# Shaping a minibinder for a fructose PTS IIA protein

How does a small protein cover exposed hydrophobic side chains while satisfying the amides, carboxylates and backbone groups around them? That is the problem posed by this site on the PTS system fructose IIA component from Anaerococcus. The binder has 66 residues and three helices.

Target sequence: MANAVIATSHASLASGVYSAVKMIAGEFENLRIQEFKENDNLDEFDKKLKENYKSLKDYENVIVLADLAGGTPFNRAVMTLGDLPNVRVIAGLNFASLYQALNSCGNLDDSVEEIINIGKESVIQYKNEKEIEDDNFEDGI

Starting binder: MYRLLRRIHRRVKRALENEGKRPARRALRRGLREALRRGASPLLVRFLRRVHRSMIRNYPGDDDDD

Predicted structure:
């Protein structure tokens, strides 16, 4: 019942991020990777996007997660899939947004909001603090 | 460590699909405690808890409150 994900990027960014996700969580059957390489044909890219979408027909919702807003992968996904009622196109592919997306389920708009938020919140600066409050595991979390 | 984290993910999903939300939350809590005991970063554990709790909460079926 998870949402399906099309991770799309310039070059090998999508497969690279997914390689780290696999290390932590194993394989995801609800994922397709669509990469845009230098000199790729745009019409063939669009065709593959549609094929990837069709291969996910058993999933209710599809989230397209692109590397860069306004980049070719993002733009072609919007053009080819963006008006479908069960599709949302997001930019900001990173470990956290991909991991959240692959495990997301339920309401599509709520899922998108959670993916965006965790992706943004994952970009942090190390702080050299004297105290770090412990994250206690208690019964009932 | 990565093998443990992979096992936690698999067990939580199986529990959620086959047993329900409360068993899935218990599996998650138990797995993340073990990860902490074996030296996982609290930051990593917090992230994994957030993702999996969201997954469990939003899974179709009855909402079980603990």

All structures and binding outcomes here are computed, not measured.

At the start, binder helix 1 lies against target residues M23 to G26, helix 2 meets target F137, and helix 3 crosses the target helices bearing Y99 and I118. Mutations are always in the binder. Each variant is made from, and compared with, the best design so far, called the baseline.

## 1. L36V/F47K/R49V

Binder L36 and R49 rest against target F137, with R49 also reaching I141, while F47 sits among the target's F95, A96, Y99 and I118. What happens with two valines and a lysine in their place?

The modelled interface deteriorates sharply, leaving no reliable placement for the binder, and the variant is dropped. Putting a charge in a hydrophobic patch is a plausible cause, although F47K is not tested alone.

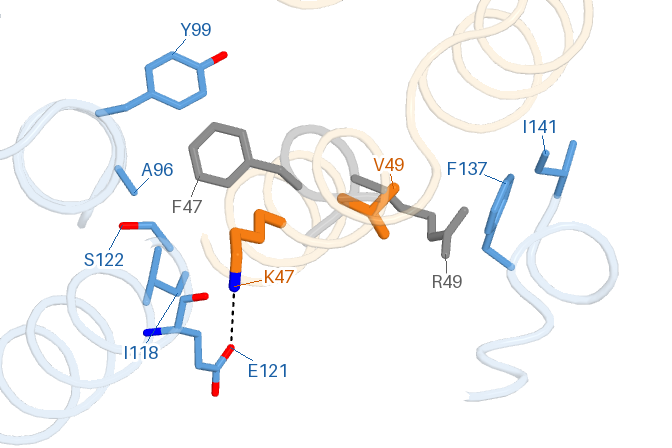
F47K and R49V with target residues including Y99, I118 and F137; old side chains are gray, new ones orange and target residues blue. These views use one predicted model apiece and draw its polar contacts as dashes; a bond that most other predictions lack is treated as absent in the text.

## 2. Y59W

In the loop after helix 3, binder Y59 leans on target C105. How does the larger ring of tryptophan fare?

The variant is predicted to bind more tightly and becomes the baseline. W59 only grazes C105, but binder L36 now reaches target I141, and binder N58 hydrogen-bonds to target E114. The benefit may therefore be indirect.

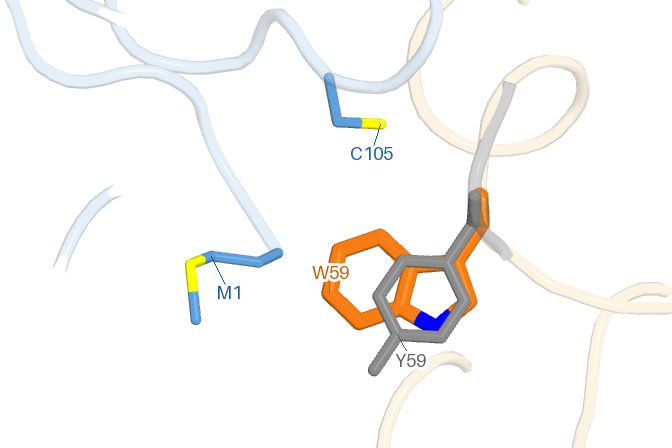
Y59W near target M1 and C105.

## 3. H9N

On helix 1, H9 lies against target A25 and F28. What does a smaller amide do here?

The modelled interface improves, and H9N is kept. N9 hydrogen-bonds to the backbone of A25, although binder R6 loses its backbone bond to target I24. A compact polar group probably suits this exposed stretch of target backbone.

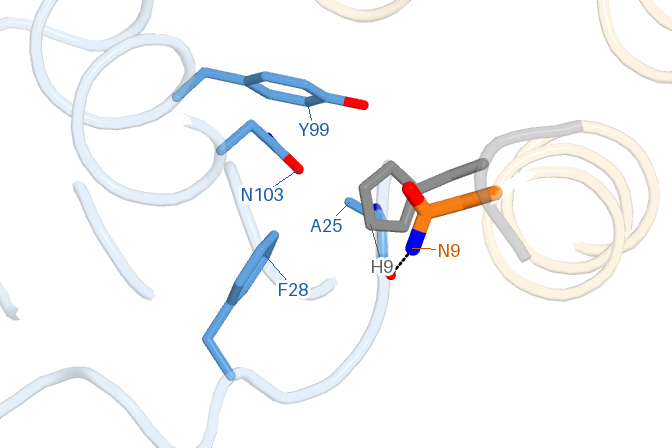
H9N with target A25, F28, Y99 and N103.

## 4. R6F

Also on helix 1, R6 contacts target M23 and A25 and hydrogen-bonds to the M23 backbone. What if it becomes aromatic?

By the model, this variant is less likely to bind, so R6 stays. F6 lies along target I24, A25 and G26, with a backbone bond to I24, and binder N9 gains a hydrogen bond to target N103. These gains apparently cannot replace arginine's hold on M23.

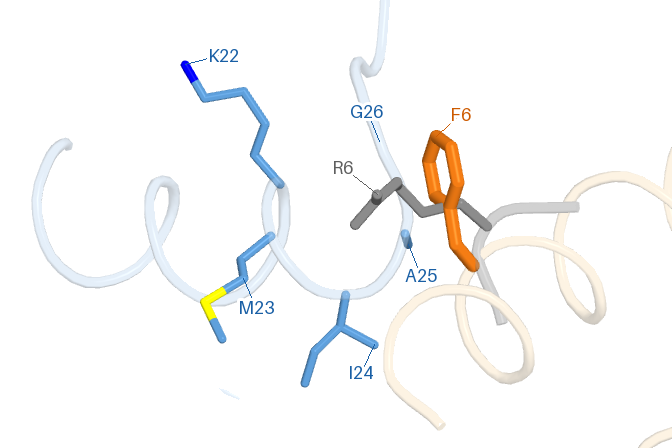
R6F beside target residues K22 to G26.

## 5. Y2I/F47Y/V51S

Binder Y2 covers target M23 and I24, F47 occupies the patch around target F95, and V51 meets target Y99, Q100 and N103. What follows from removing a ring on helix 1 and adding hydroxyls on helix 3?

Predicted binding is far weaker, with no dependable docking, and the baseline stands. Hydroxyls are costly to bury without partners, which may matter here, but the mutations cannot be separated.

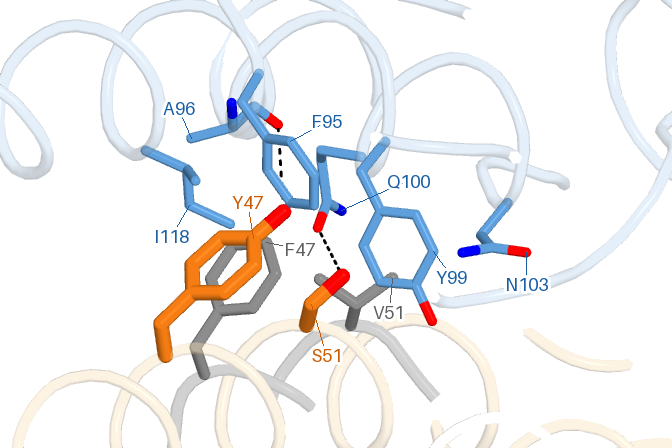
F47Y and V51S with target residues including F95, Y99 and N103.

## 6. R6V

Binder R6 still touches target A25 and bonds to the backbone of target M23. How does a short, branched replacement compare?

The modelled interface deteriorates, and valine is set aside. V6 touches target A25 and G26 and makes a backbone bond to I24, while binder R29 reaches target I141. As with phenylalanine, the M23 interactions disappear, again suggesting that they matter.

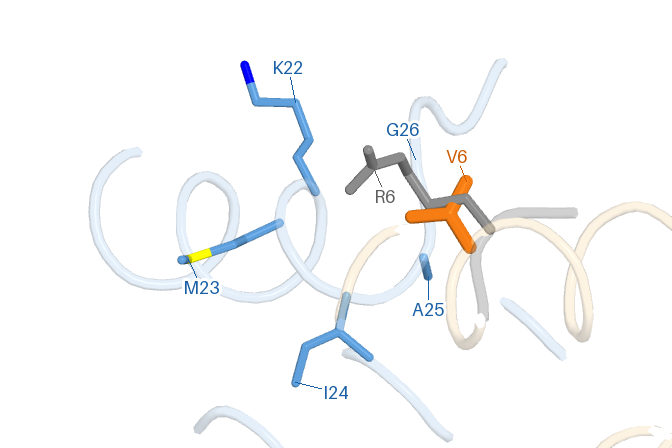
R6V beside target residues K22 to G26.

## 7. R49Y/H52L/D66Q

On helix 3, H52 rests on target Y99. Neither R49 nor the binder's terminal D66 has a lasting target contact in this baseline. What comes of changing all three?

The design is more likely to bind, by the model, and all three mutations carry forward. L52 merely brushes target Y99 and N103, while Y49 and Q66 find no consistent partner. The contacts do not explain the gain.

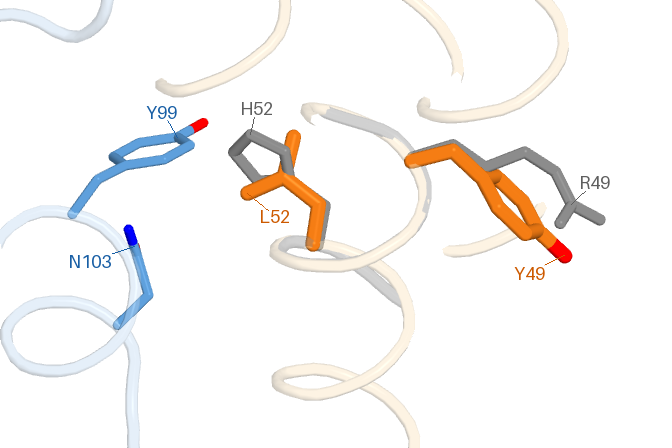
R49Y and H52L with target Y99 and N103.

## 8. N58I

At the end of helix 3, N58 touches target C105 and hydrogen-bonds to target E114. What does a hydrocarbon of similar size do?

The variant is predicted to bind far more weakly and is discarded. I58 keeps the C105 contact, but its side chain cannot bond to E114, and binder S54 loses its bond to target Q100. This edge of the interface appears to depend on a polar network.

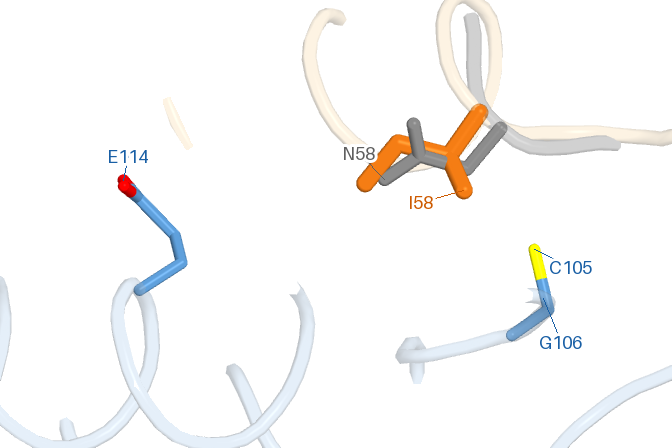
N58I with target C105, G106 and E114.

## 9. Y2V

The ring of binder Y2 spans target M23 and I24. What happens when it shrinks to valine?

Predicted binding weakens, so tyrosine remains. V2 reaches only M23, and although binder L5 picks up target I24, binder R6 lets go of target G26. Valine probably covers too little of this nonpolar surface.

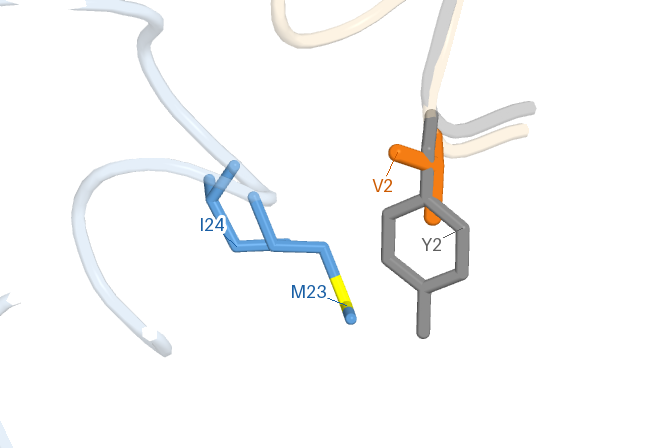
Y2V with target M23 and I24.

## 10. V51I

Midway along helix 3, V51 nestles against target Y99, Q100 and N103. What is the effect of one more carbon?

The modelled interface deteriorates, and the baseline keeps valine. I51 retains those neighbours and adds target I118. An extra contact need not mean a better fit: the added bulk may crowd the helices.

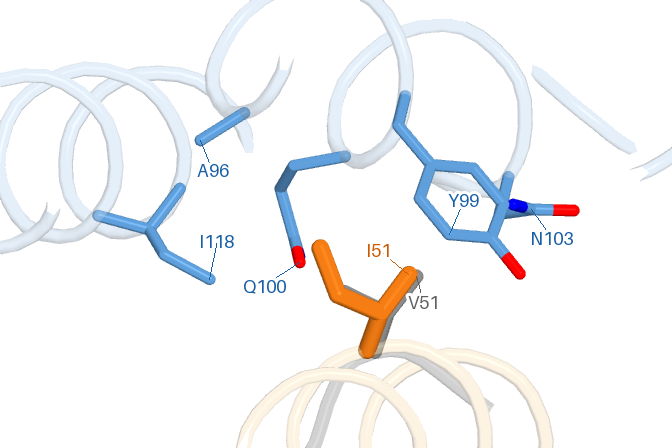
V51I among target A96, Y99, Q100, N103 and I118.

## 11. F47Q/M55L/R57F

Along helix 3, F47 fills the patch by target F95, M55 meets target N103, and R57 forms a salt bridge with target E114. How do glutamine, leucine and phenylalanine compare?

The model makes this variant less likely to bind, and it is not kept. Q47 and L55 make only glancing contacts, and F57 has no stable partner. Looser packing and the missing salt bridge could both contribute.

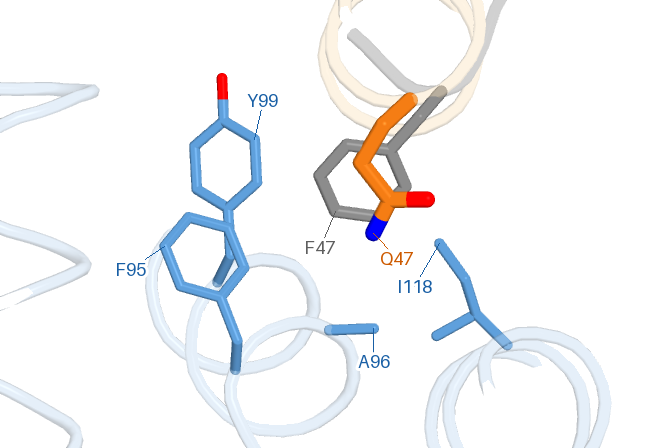
F47Q with target F95, A96, Y99 and I118.

## 12. R6K/V51I/L52R

Binder R6 holds target M23, A25 and G26. V51 sits against target Y99, Q100 and N103, and L52 lightly touches the same area. What results from changing them together?

The modelled interface deteriorates greatly, no trustworthy complex emerges, and the baseline is unchanged. V51I is already unfavourable alone; losing arginine at position 6 or placing a charge near Y99 may add to the cost.

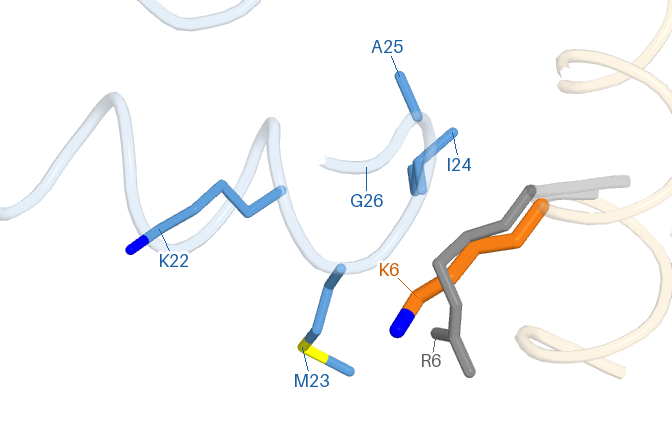
R6K beside target residues K22 to G26.

## 13. N9F/R57Y/N58W

Binder N9 now touches target A25 and hydrogen-bonds to target Y99, while R57 and N58 both engage target E114. What if all three become aromatic?

The variant is far less likely to bind, by the model, and is dropped. It has no reliable bound arrangement to inspect, but large rings plausibly disrupt the polar pairings and crowd their surroundings.

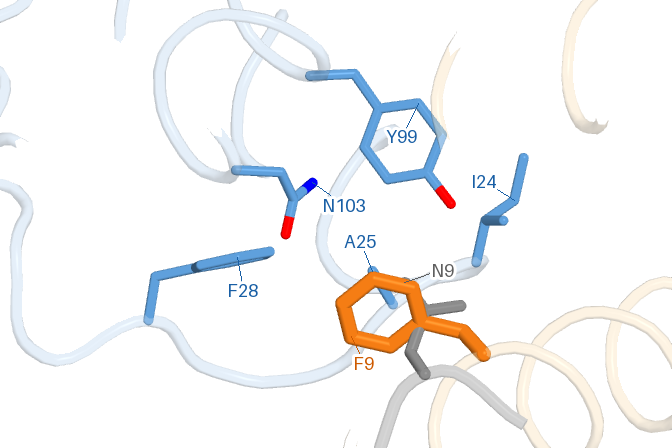
N9F with target I24, A25, F28, Y99 and N103.

## 14. L5F/F47Y/R50L

Binder L5 skims target I24, and F47 occupies the target's F95 patch. R50 lies on target I118 and pairs with target E121. How does this combination of replacements fare?

Predicted binding is much weaker, so none is retained. F5 settles against I24, but Y47 leaves the patch for target S122, and L50 keeps only faint contacts without the salt bridge. The helix 3 changes are the likelier causes, though neither is isolated.

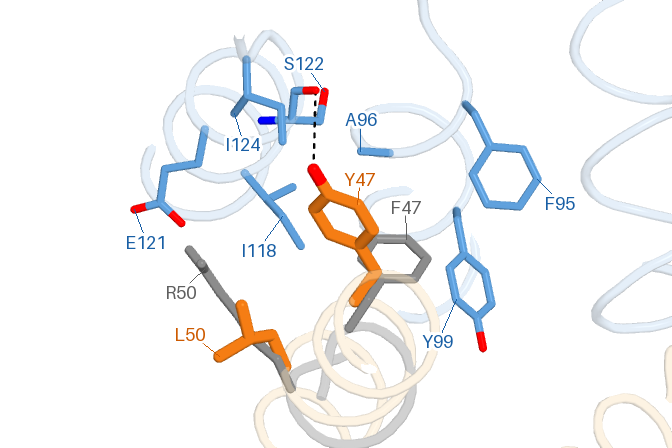
F47Y and R50L with target residues including F95, I118, E121 and S122.

## 15. R33Y/F47L/L48V

On helix 2, R33 currently has no lasting partner. Binder F47 contacts target F95, A96, Y99 and I118, and L48 also rests on Y99. What do a new ring and two smaller nonpolar side chains bring?

The modelled interface improves, making this the new baseline. Y33 lies against target F137, L47 retains F95, Y99 and I118, and V48 brushes target I24 and Y99. Leucine seems to preserve the hydrophobic fit, but no single mutation can claim the gain.

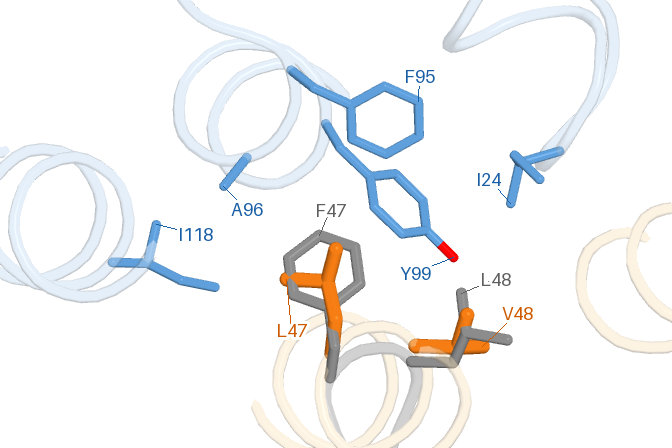
F47L and L48V with target I24, F95, A96, Y99 and I118.

## 16. R3E/Y33R/M55K

Binder R3 has no regular target contact, Y33 meets target F137, and M55 meets target N103. What happens with a charge reversal and two added positive charges?

Predicted binding is about the same, and the baseline stays. E3 remains unengaged, R33 still touches F137, and K55 adds a hydrogen bond to N103. Binder P60 gains target M1 while binder R46 loses target D135, so gains and losses may cancel.

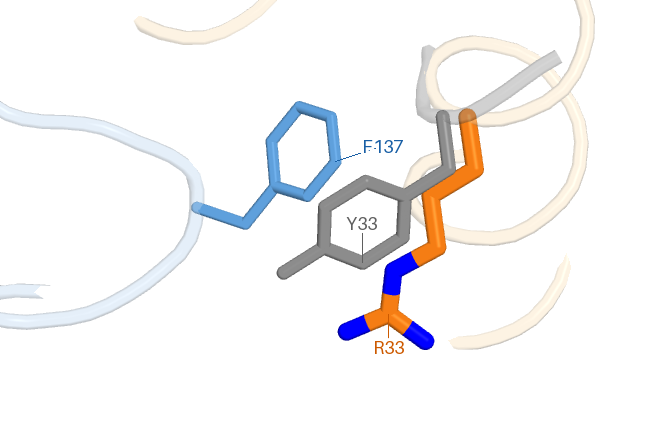
Y33R beside target F137.

## 17. R7K/R53L/M55K

Binder R7 and R53 have no persistent target partners, while M55 rests on target N103. How does M55K behave in this company?

The modelled interface holds roughly steady, and the variant is not adopted. K7 and L53 stay out of contact. K55 again bonds to N103, binder R6 gains target I24, and binder R46 loses target D135. Position 55 appears to tolerate either long, flexible side chain.

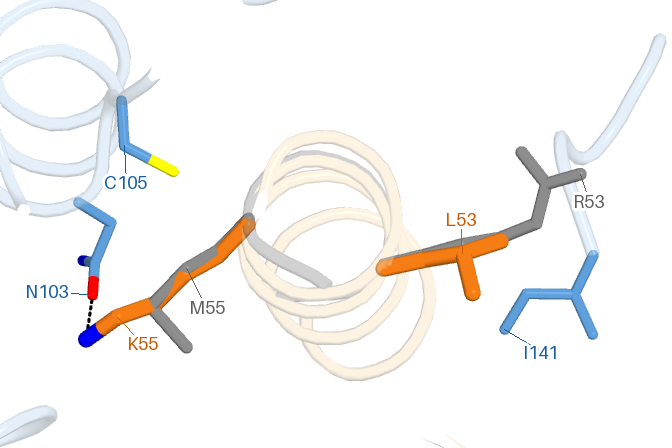
M55K and R53L with target N103, C105 and I141.

## 18. Y33R/R53L/S54T

Binder Y33 touches target F137, R53 is unengaged, and S54 hydrogen-bonds to target Q100 and E114. What does replacing this trio do?

By the model, the variant is about as likely to bind, so the baseline remains. R33 and L53 make no sustained contact, and T54 touches E114 without serine's hydrogen bonds. Those bonds and the Y33 contact may be dispensable, unless the mutations offset one another.

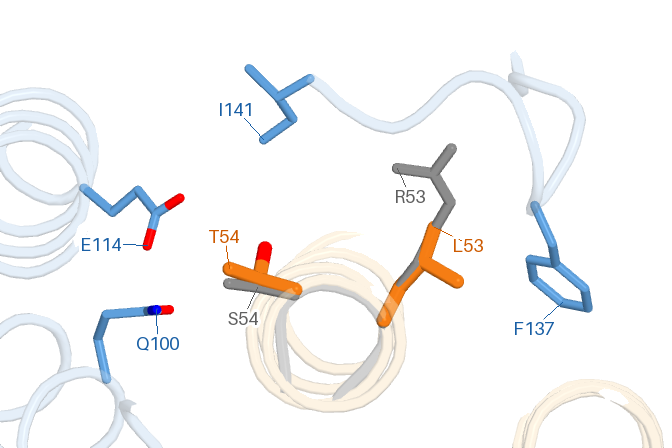
S54T and R53L with target Q100, E114, F137 and I141.

## What this target wants

The best design is variant 15, which carries H9N/R33Y/F47L/L48V/R49Y/H52L/Y59W/D66Q. It is predicted to bind far more tightly than the start, with a confidently modelled interface.

Final binder: MYRLLRRINRRVKRALENEGKRPARRALRRGLYEALRRGASPLLVRLVYRVLRSMIRNWPGDDDDQ

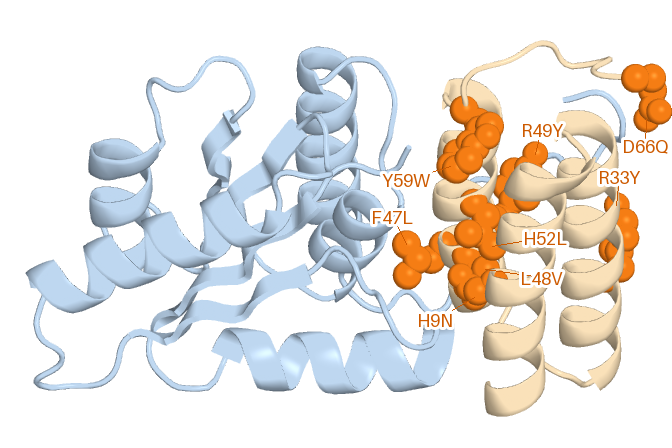
The final complex, with the target pale blue, the binder pale orange and side chains that differ from the start as orange spheres.

The predictions favor a closely fitted nonpolar centre on helix 3. Binder position 47 takes leucine or phenylalanine against target F95, Y99 and I118, and position 51 prefers valine to isoleucine. Every variant with a polar or charged group at 47 fares worse, though always alongside other mutations.

Around that centre, they favor matched polar partners. The clearest case is binder N58 with target E114; the salt bridges from binder R50 to target E121 and binder R57 to E114 have support only from combined mutations. On helix 1, the preferred residues are a broad tyrosine at 2, an arginine at 6 that bonds to the target's M23 backbone, and a compact asparagine at 9. Binder L32, Y33, L36, V45 and Y49 surround target F137, although position 33, like 55, appears tolerant.

The predictions argue against making the centre polar, enlarging position 51, shrinking position 2, or trading the hydrogen-bonding side chains at 6 and 58 for hydrocarbons.